User: The target is a cupin from the Terrabacteria group, possibly one domain of the protein: MKEFLIEKLGLSPHPEGGAFRETYRMKERVDLRGGREMATAIYFLLEAGEVSAWHRVESDELWLYHGGAPLLLKGIDLEGNYYEQKLGMEIASAQSPQFLFPAKHWQAAVSSEGWTLVSCVVVPGFDFADFEMASEGEMRESFPSLGEKIALRGKNA

The starting design is a 63-residue minibinder: QRLVDYPRLFERFGAHPAARKALEVMDLREADPDSEVKQQFLRAEMAKAGDPALAEEILRAMQ

Predicted complex (target, then binder):
Amino acid sequence: MKEFLIEKLGLSPHPEGGAFRETYRMKERVDLRGGREMATAIYFLLEAGEVSAWHRVESDELWLYHGGAPLLLKGIDLEGNYYEQKLGMEIASAQSPQFLFPAKHWQAAVSSEGWTLVSCVVVPGFDFADFEMASEGEMRESFPSLGEKIALRGKNA
Amino acid sequence: QRLVDYPRLFERFGAHPAARKALEVMDLREADPDSEVKQQFLRAEMAKAGDPALAEEILRAMQ
């Protein structure tokens, strides 16, 4: 299924992990951070055991579930408080089909026992100039009180 | 398709902290050396570190 989705959706590896393709970039711009398109959207795919490594962006990022296994989203707010949300369709089990990471929150995702396909929408639009990754070591140094919450359990964590 | 010689890149560029960090990310991910995403990522990381010209040197060395 993963190889099929990668081929059919035209996905490529992302620096944070997983595979993606930009499907939308709004040409109208805002005067922010030297100019940004108003929105971007991607497909994003994680296989069982893959992670989206810890990263943050200067813009809001909305994750929209499409299919596969539920996905564990991890976040750290601007005050250093940790939070989680499971992305999926089992509403009665406290899963949400969408979740917003506010700008500058650290975010990560850990796949369960199966693949997960989502869209991610970034507003204002994504640019690598706004993007920052951190290793697990760097995150533990920055947030020593969070302990094992920092750990990402996957093939390429 | 082509295998990138990351050990050689680390030997040549790894003393530069931002280059080392970017190469570690790129080595971890299975990406085409000619990938536009890989190039954009590396250029952005080197520009943020104040050495945008080094990105082009690293990309040439990946050939």
């Amino acid at each position: 299924m993963k190889e099929f989705l990668i081929e059919k959706l035209g996905l490529s590896p992302h620096p944070e992990g997983g595979a993606f393709r930009e499907t939308y970039r709004m040409k109208e711009r805002v005067d922010l951070r030297g100019g940004r398109e108003m929105a971007t959207a991607i497909y994003f795919l994680l296989e069982a055991g893959e992670v989206s490594a810890w990263h943050r962006v200067e813009s809001d990022e909305l994750w929209l579930y499409h299919g596969g296994a539920p996905l564990l989203l991890k976040g750290i707010d601007l005050e250093g408080n940790y939070y989680e949300q499971k992305l999926g369709m089992e509403i009665a089990s406290a899963q949400s089909p969408q979740f917003l990471f506010p700008a500058k929150h650290w975010q990560a995702a850990v796949s369960s026992e199966g693949w997960t396909l989502v869209s991610c929408v970034v507003v204002p639009g994504f640019d690598f100039a706004d993007f920052e990754m951190a290793s697990e070591g760097e995150m533990r140094e920055s947030f020593p009180s969070l302990g094992e919450k920092i750990a990402l359990r996957g093939k390429n964590a | 398709q082509r295998l990138v010689d990351y050990p050689r890149l680390f030997e040549r560029f790894g003393a530069h902290p931002a280059a080392r960090k970017a190469l570690e990310v790129m080595d971890l991910r299975e990406a085409d050396p000619d990938s536009e995403v890989k190039q954009q990522f590396l250029r952005a990381e080197m520009a943020k570190a104040g050495d945008p010209a080094l990105a082009e040197e690293i990309l040439r060395a990946m050939q």

How does it sit?

Reply: Every structure and outcome here is computed, with no experimental measurement behind it. On the binder's second helix, K21 hydrogen-bonds to the target's M133 backbone and forms a salt bridge with E138, while V25 and R29 meet the target's P15 loop. The following binder loop rests A31 against target P13. Along the third helix, V37, Q40, F41 and A44 gather around target F128, and K48 bonds to the backbone there.

User: Should the binder variant R29K+F41M bind worse than this starting lead?

Reply: Yes, far worse by prediction, with no reliable placement on the target. R29 hydrogen-bonds to the backbone of target P15, E16 and N156, and F41 lies against target P15, F128 and F131. Lysine lacks arginine's branched array of donors, and methionine lacks a ring; either loss could matter.

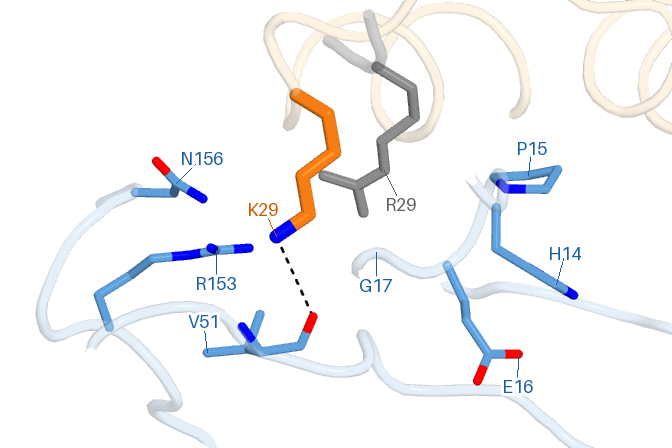
R29K near target P15, E16 and N156, with the old side chain gray, the new one orange and target residues blue. Dashes in these pictures mark polar contacts in a single prediction; the discussion ignores those that don't recur across predictions.

User: Is predicted binding better or worse after L3R+A22V+V25I?

Reply: Neither, it should be similar. Binder positions 3 and 22 make no lasting target contact before or after, and I25 meets target P15 and M133 just as valine does. The starting design remains the current lead.

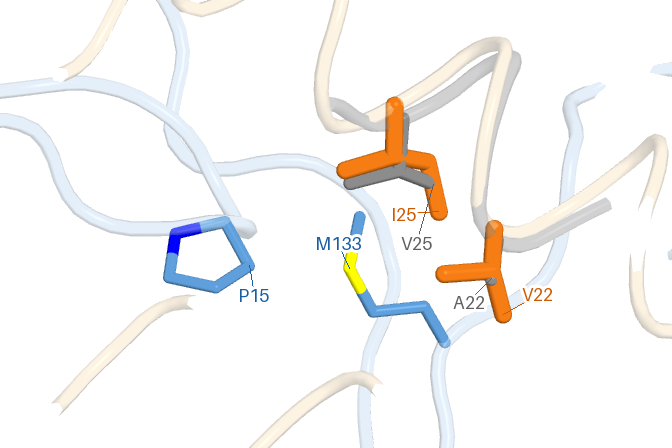
V25I and A22V, with target P15 and M133.

User: Rate A31G+F41L for binding.

Reply: Very harmful, the prediction says, and no convincing complex forms. Glycine removes the methyl group touching target P13, while leucine offers target F128 and F131 no aromatic partner. Their effects can't be separated here.

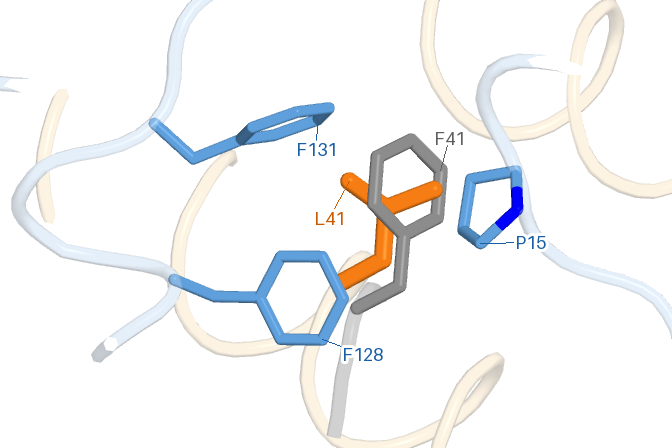
F41L among target P15, F128 and F131.

User: Should F41L+K48E bind worse than the current lead?

Reply: Yes, it is predicted to be much worse, with an uncertain pose. Besides the ring at 41, it loses the lysine that bonds to the backbone of target F128 and F131. Glutamate's carboxylate cannot donate hydrogen bonds to backbone carbonyls.

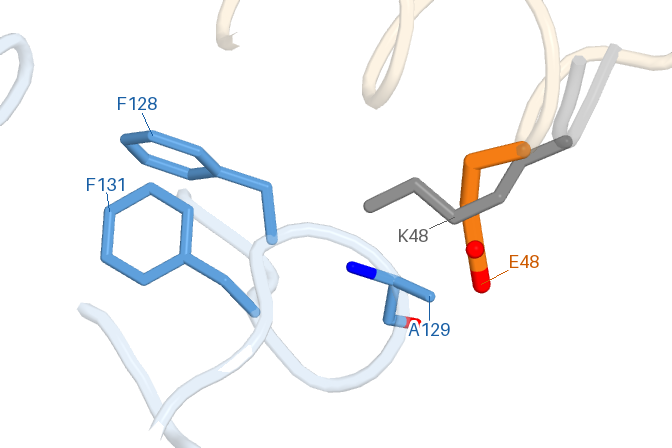
K48E overlaid on the lead's pose, near target F128, A129 and F131.

User: Would you expect better or worse binding after E11K+V25I+F41Y?

Reply: Better, by prediction, and this becomes the current lead. Y41 keeps an aromatic ring against target P15, F128 and F131. I25 touches target P15, though not M133 in this model, and position 11 stays off the interface. Tyrosine is a plausible contributor, but it isn't isolated, and no new contact explains the gain.

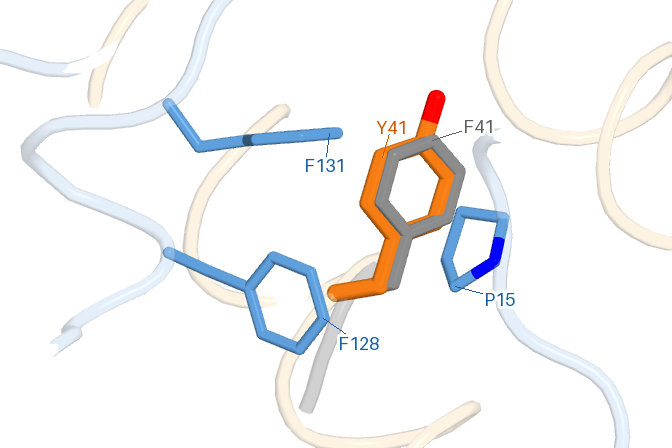
F41Y among target P15, F128 and F131.

User: How do you rate V37T+K38F?

Reply: Strongly beneficial in the prediction, so both mutations carry forward into the current lead. K38 has no stable target contact, whereas F38 lies along target P13, H14 and P15. T37 retains valine's contacts with target F20 and F128, and binder A31 lets go of P13. Aromatic rings pair well with proline, so the added surface probably helps, though threonine may share the credit.

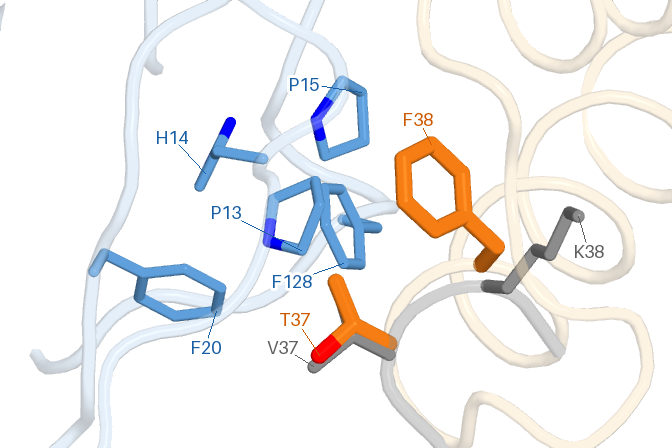
V37T and K38F, with target P13, H14, P15, F20 and F128.

User: Is Y41L+E45D likely to bind worse than the current lead?

Reply: Yes, far worse as modelled, with no dependable docking. Binder E45 only grazes target F128 and F131, while Y41 sits firmly against them. I suspect the lost ring, since every leucine variant at 41 so far fares badly, albeit alongside other mutations.

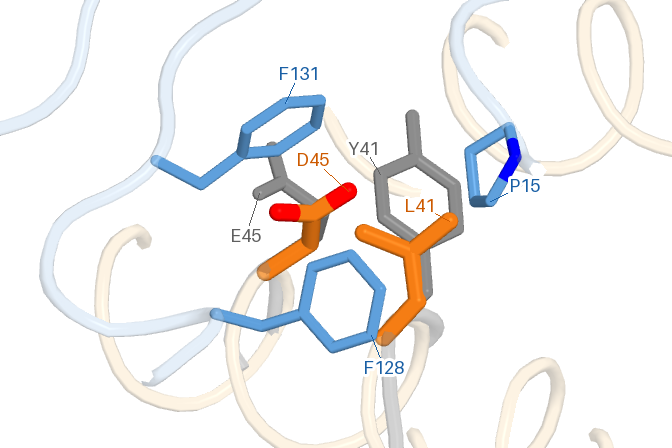
Y41L and E45D overlaid on the lead's pose, near target P15, F128 and F131.

User: Does predicted binding get better or worse with L28I+R29E+Q40N?

Reply: Much worse. E29 still touches target P15 but loses arginine's backbone hydrogen bonds, and brings negative charge near target E16. I28 gives up a faint contact with target N156, and the shorter N40 scarcely reaches target F128. Binder K48 also loses its bond to F128.

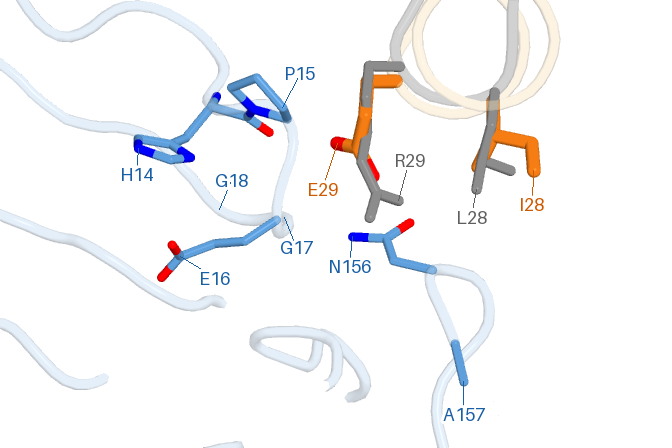
R29E and L28I, with target P15, E16, G17 and N156.

User: What is your rating of A44P+K48N?

Reply: Severely harmful by prediction, leaving the binding mode unresolved. A44 sits against target F128 from within the third helix, which proline is likely to distort. Asparagine may also be too short to replace K48's bonds to the target backbone.

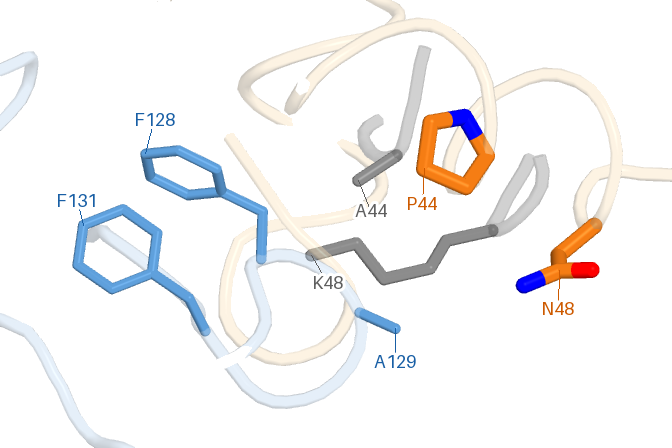
K48N and A44P overlaid on the lead's pose, near target F128, A129 and F131.

User: Should we expect Q40N+K48E to bind worse than the current lead?

Reply: Yes, the computed drop is large. E48 makes no persistent target contact, so the backbone bonds to target F128 and F131 disappear, and N40 only brushes F128. Together they appear to loosen the third helix's hold.

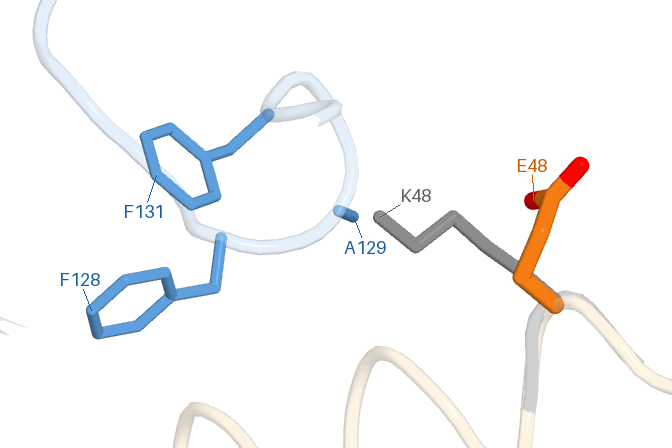
K48E beside target F128, A129 and F131.

User: Better or worse after I25L+Y41H+A44E?

Reply: Far worse, according to the prediction, and no trustworthy pose emerges. In the current lead, I25 meets target P15 and M133, while Y41 and A44 both touch target F128. Leucine changes the branching, histidine is smaller and more polar than tyrosine, and glutamate puts bulk and charge beside a hydrophobic ring. Any could contribute.

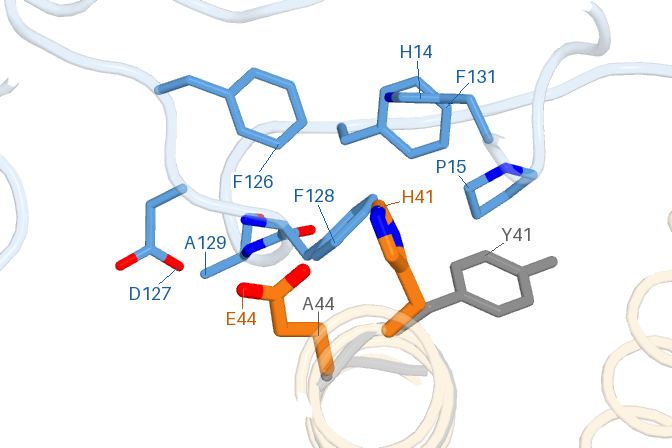
Y41H and A44E overlaid on the lead's pose, near target P15, F128 and F131.

User: Rate L28F+R29E+T37V as a change to binding.

Reply: Harmful, the model suggests. F28 gains contact with target R153, and V37 adds target P15 to F20 and F128. However, E29 merely skims the target from P13 to G17, without arginine's hydrogen bonds. The extra contacts apparently don't make up for that.

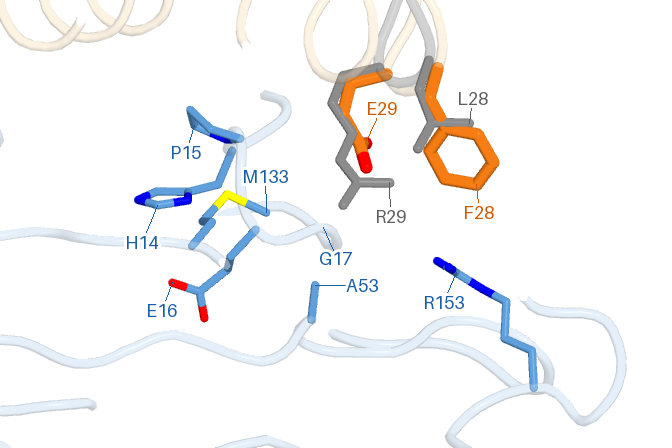
R29E and L28F, with target P15, E16, G17 and R153.

User: Would R29T+K48W bind worse than the current lead?

Reply: Yes, a great deal worse by prediction, with no settled position on the target. Both mutations remove long, positively charged donors to the target backbone. Threonine probably can't reach the P15 loop as arginine does, and tryptophan is a rigid, bulky substitute for lysine.

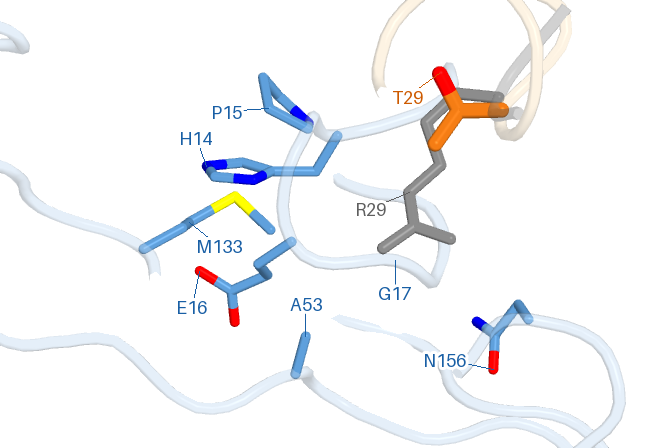
R29T overlaid on the lead's pose, near target P15, E16 and N156.

User: Is R29N+Q40F+K48V expected to bind better or worse?

Reply: Far worse in the prediction, and the complex is uncertain. Asparagine can donate hydrogen bonds but lacks R29's reach, and valine's side chain cannot replace K48's bonds at all. Whether F40 could suit target F128, which Q40 touches, can't be judged amid those losses.

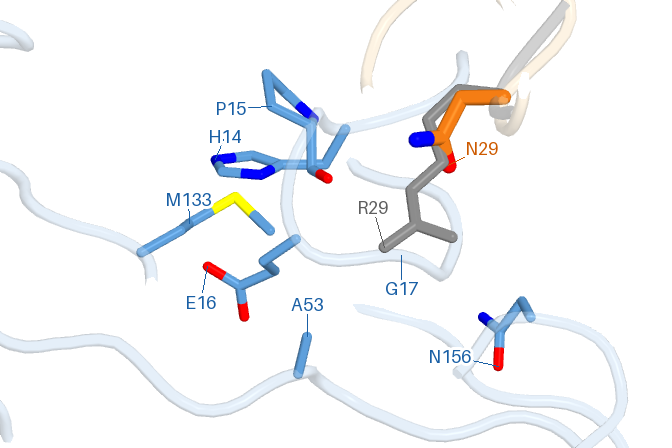
R29N overlaid on the lead's pose, near target P15, E16 and N156.

User: How would you rate I25L+L28I+F38M?

Reply: Very harmful, as computed. Yet L25 still meets target P15 and M133, and M38 still covers target P13, H14 and P15; only position 28's slight touch on target N156 goes. The contacts don't explain so large a drop, though flexible methionine may fit less snugly than a flat ring.

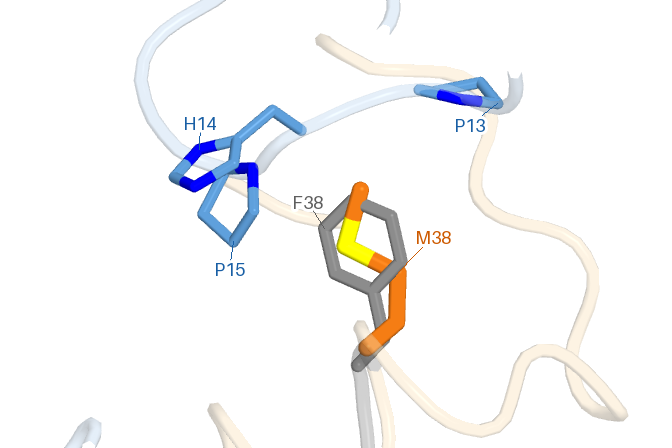
F38M along target P13, H14 and P15.

User: Should Q40N+Y41H+E45K bind worse than the current lead?

Reply: Yes, it is predicted to be worse. N40 and H41 keep their target partners, and K45 lightly touches target F131 and E132, where E45 grazes F128 and F131. But binder K48, though unchanged, loses its backbone bonds to F128 and F131, perhaps because nearby mutations shift how the helix sits.

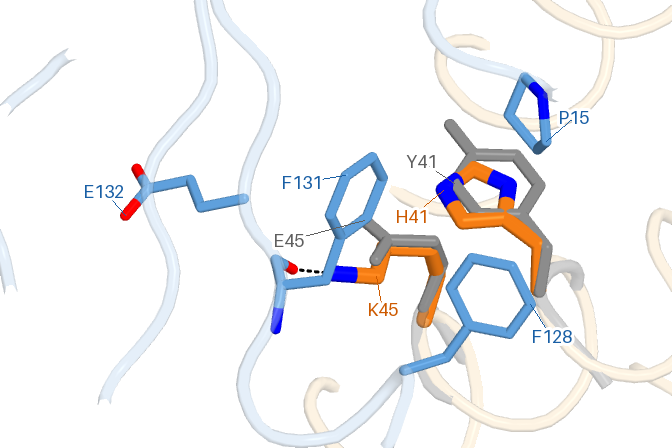
Y41H and E45K, with target P15, F128, F131 and E132.

User: Would modelled binding be better or worse after L28I+F38L+K48E?

Reply: Much worse, with no credible pose. The variant replaces the ring lying along target P13 to P15, reverses the charge at K48, and reshapes a residue at the edge of target N156. The other K48E variants also fare badly, so F38L can't be singled out.

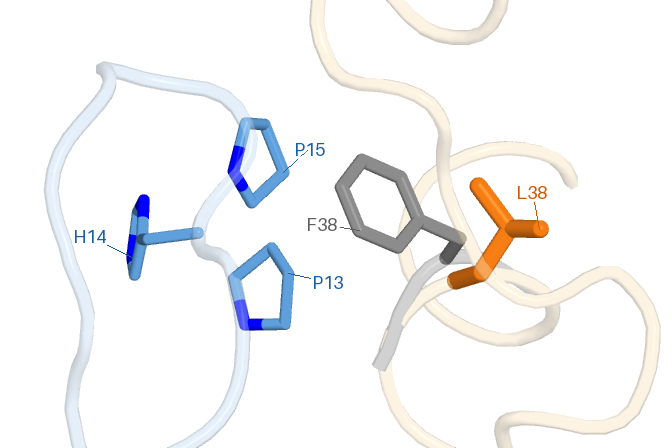
F38L overlaid on the lead's pose, near target P13, H14 and P15.

User: Which design comes out best, and what does this target want?

Reply: The best carries E11K+V25I+V37T+K38F+F41Y, with a confidently modelled interface and far better predicted binding than the start: QRLVDYPRLFKRFGAHPAARKALEIMDLREADPDSETFQQYLRAEMAKAGDPALAEEILRAMQ

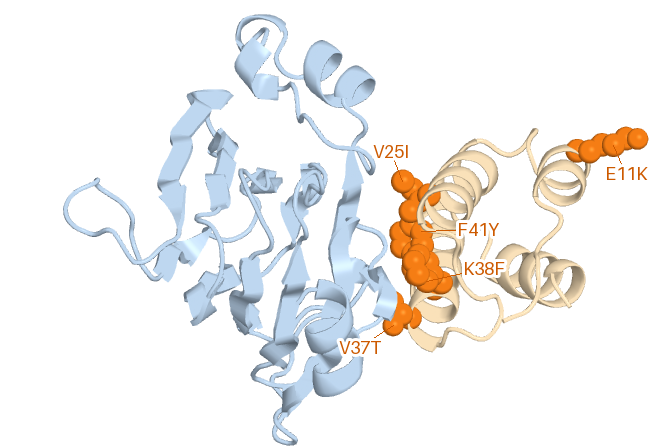
The final complex, with the target pale blue, the binder pale orange and side chains that differ from the start as orange spheres.

The predictions favor aromatic rings around the target's P15: phenylalanine at binder position 38, along P13 to P15, and tyrosine or phenylalanine at 41, against P15, F128 and F131. They also favor long, positively charged donors for the target's backbone: R29 for P15, E16 and N156, and K48 for F128 and F131. Binder K21, never varied, adds a backbone bond to target M133 and a salt bridge with E138.

Around these, the favored binders have valine or isoleucine at 25, threonine or valine at 37, and Q40 and a small A44 beside target F128. The predictions disfavor acidic, short or bulky replacements at 29 and 48, giving up the ring at 38 or 41, histidine at 41, asparagine at 40, and proline or glutamate at 44. Every variant combines mutations, so these single-position preferences remain inferences.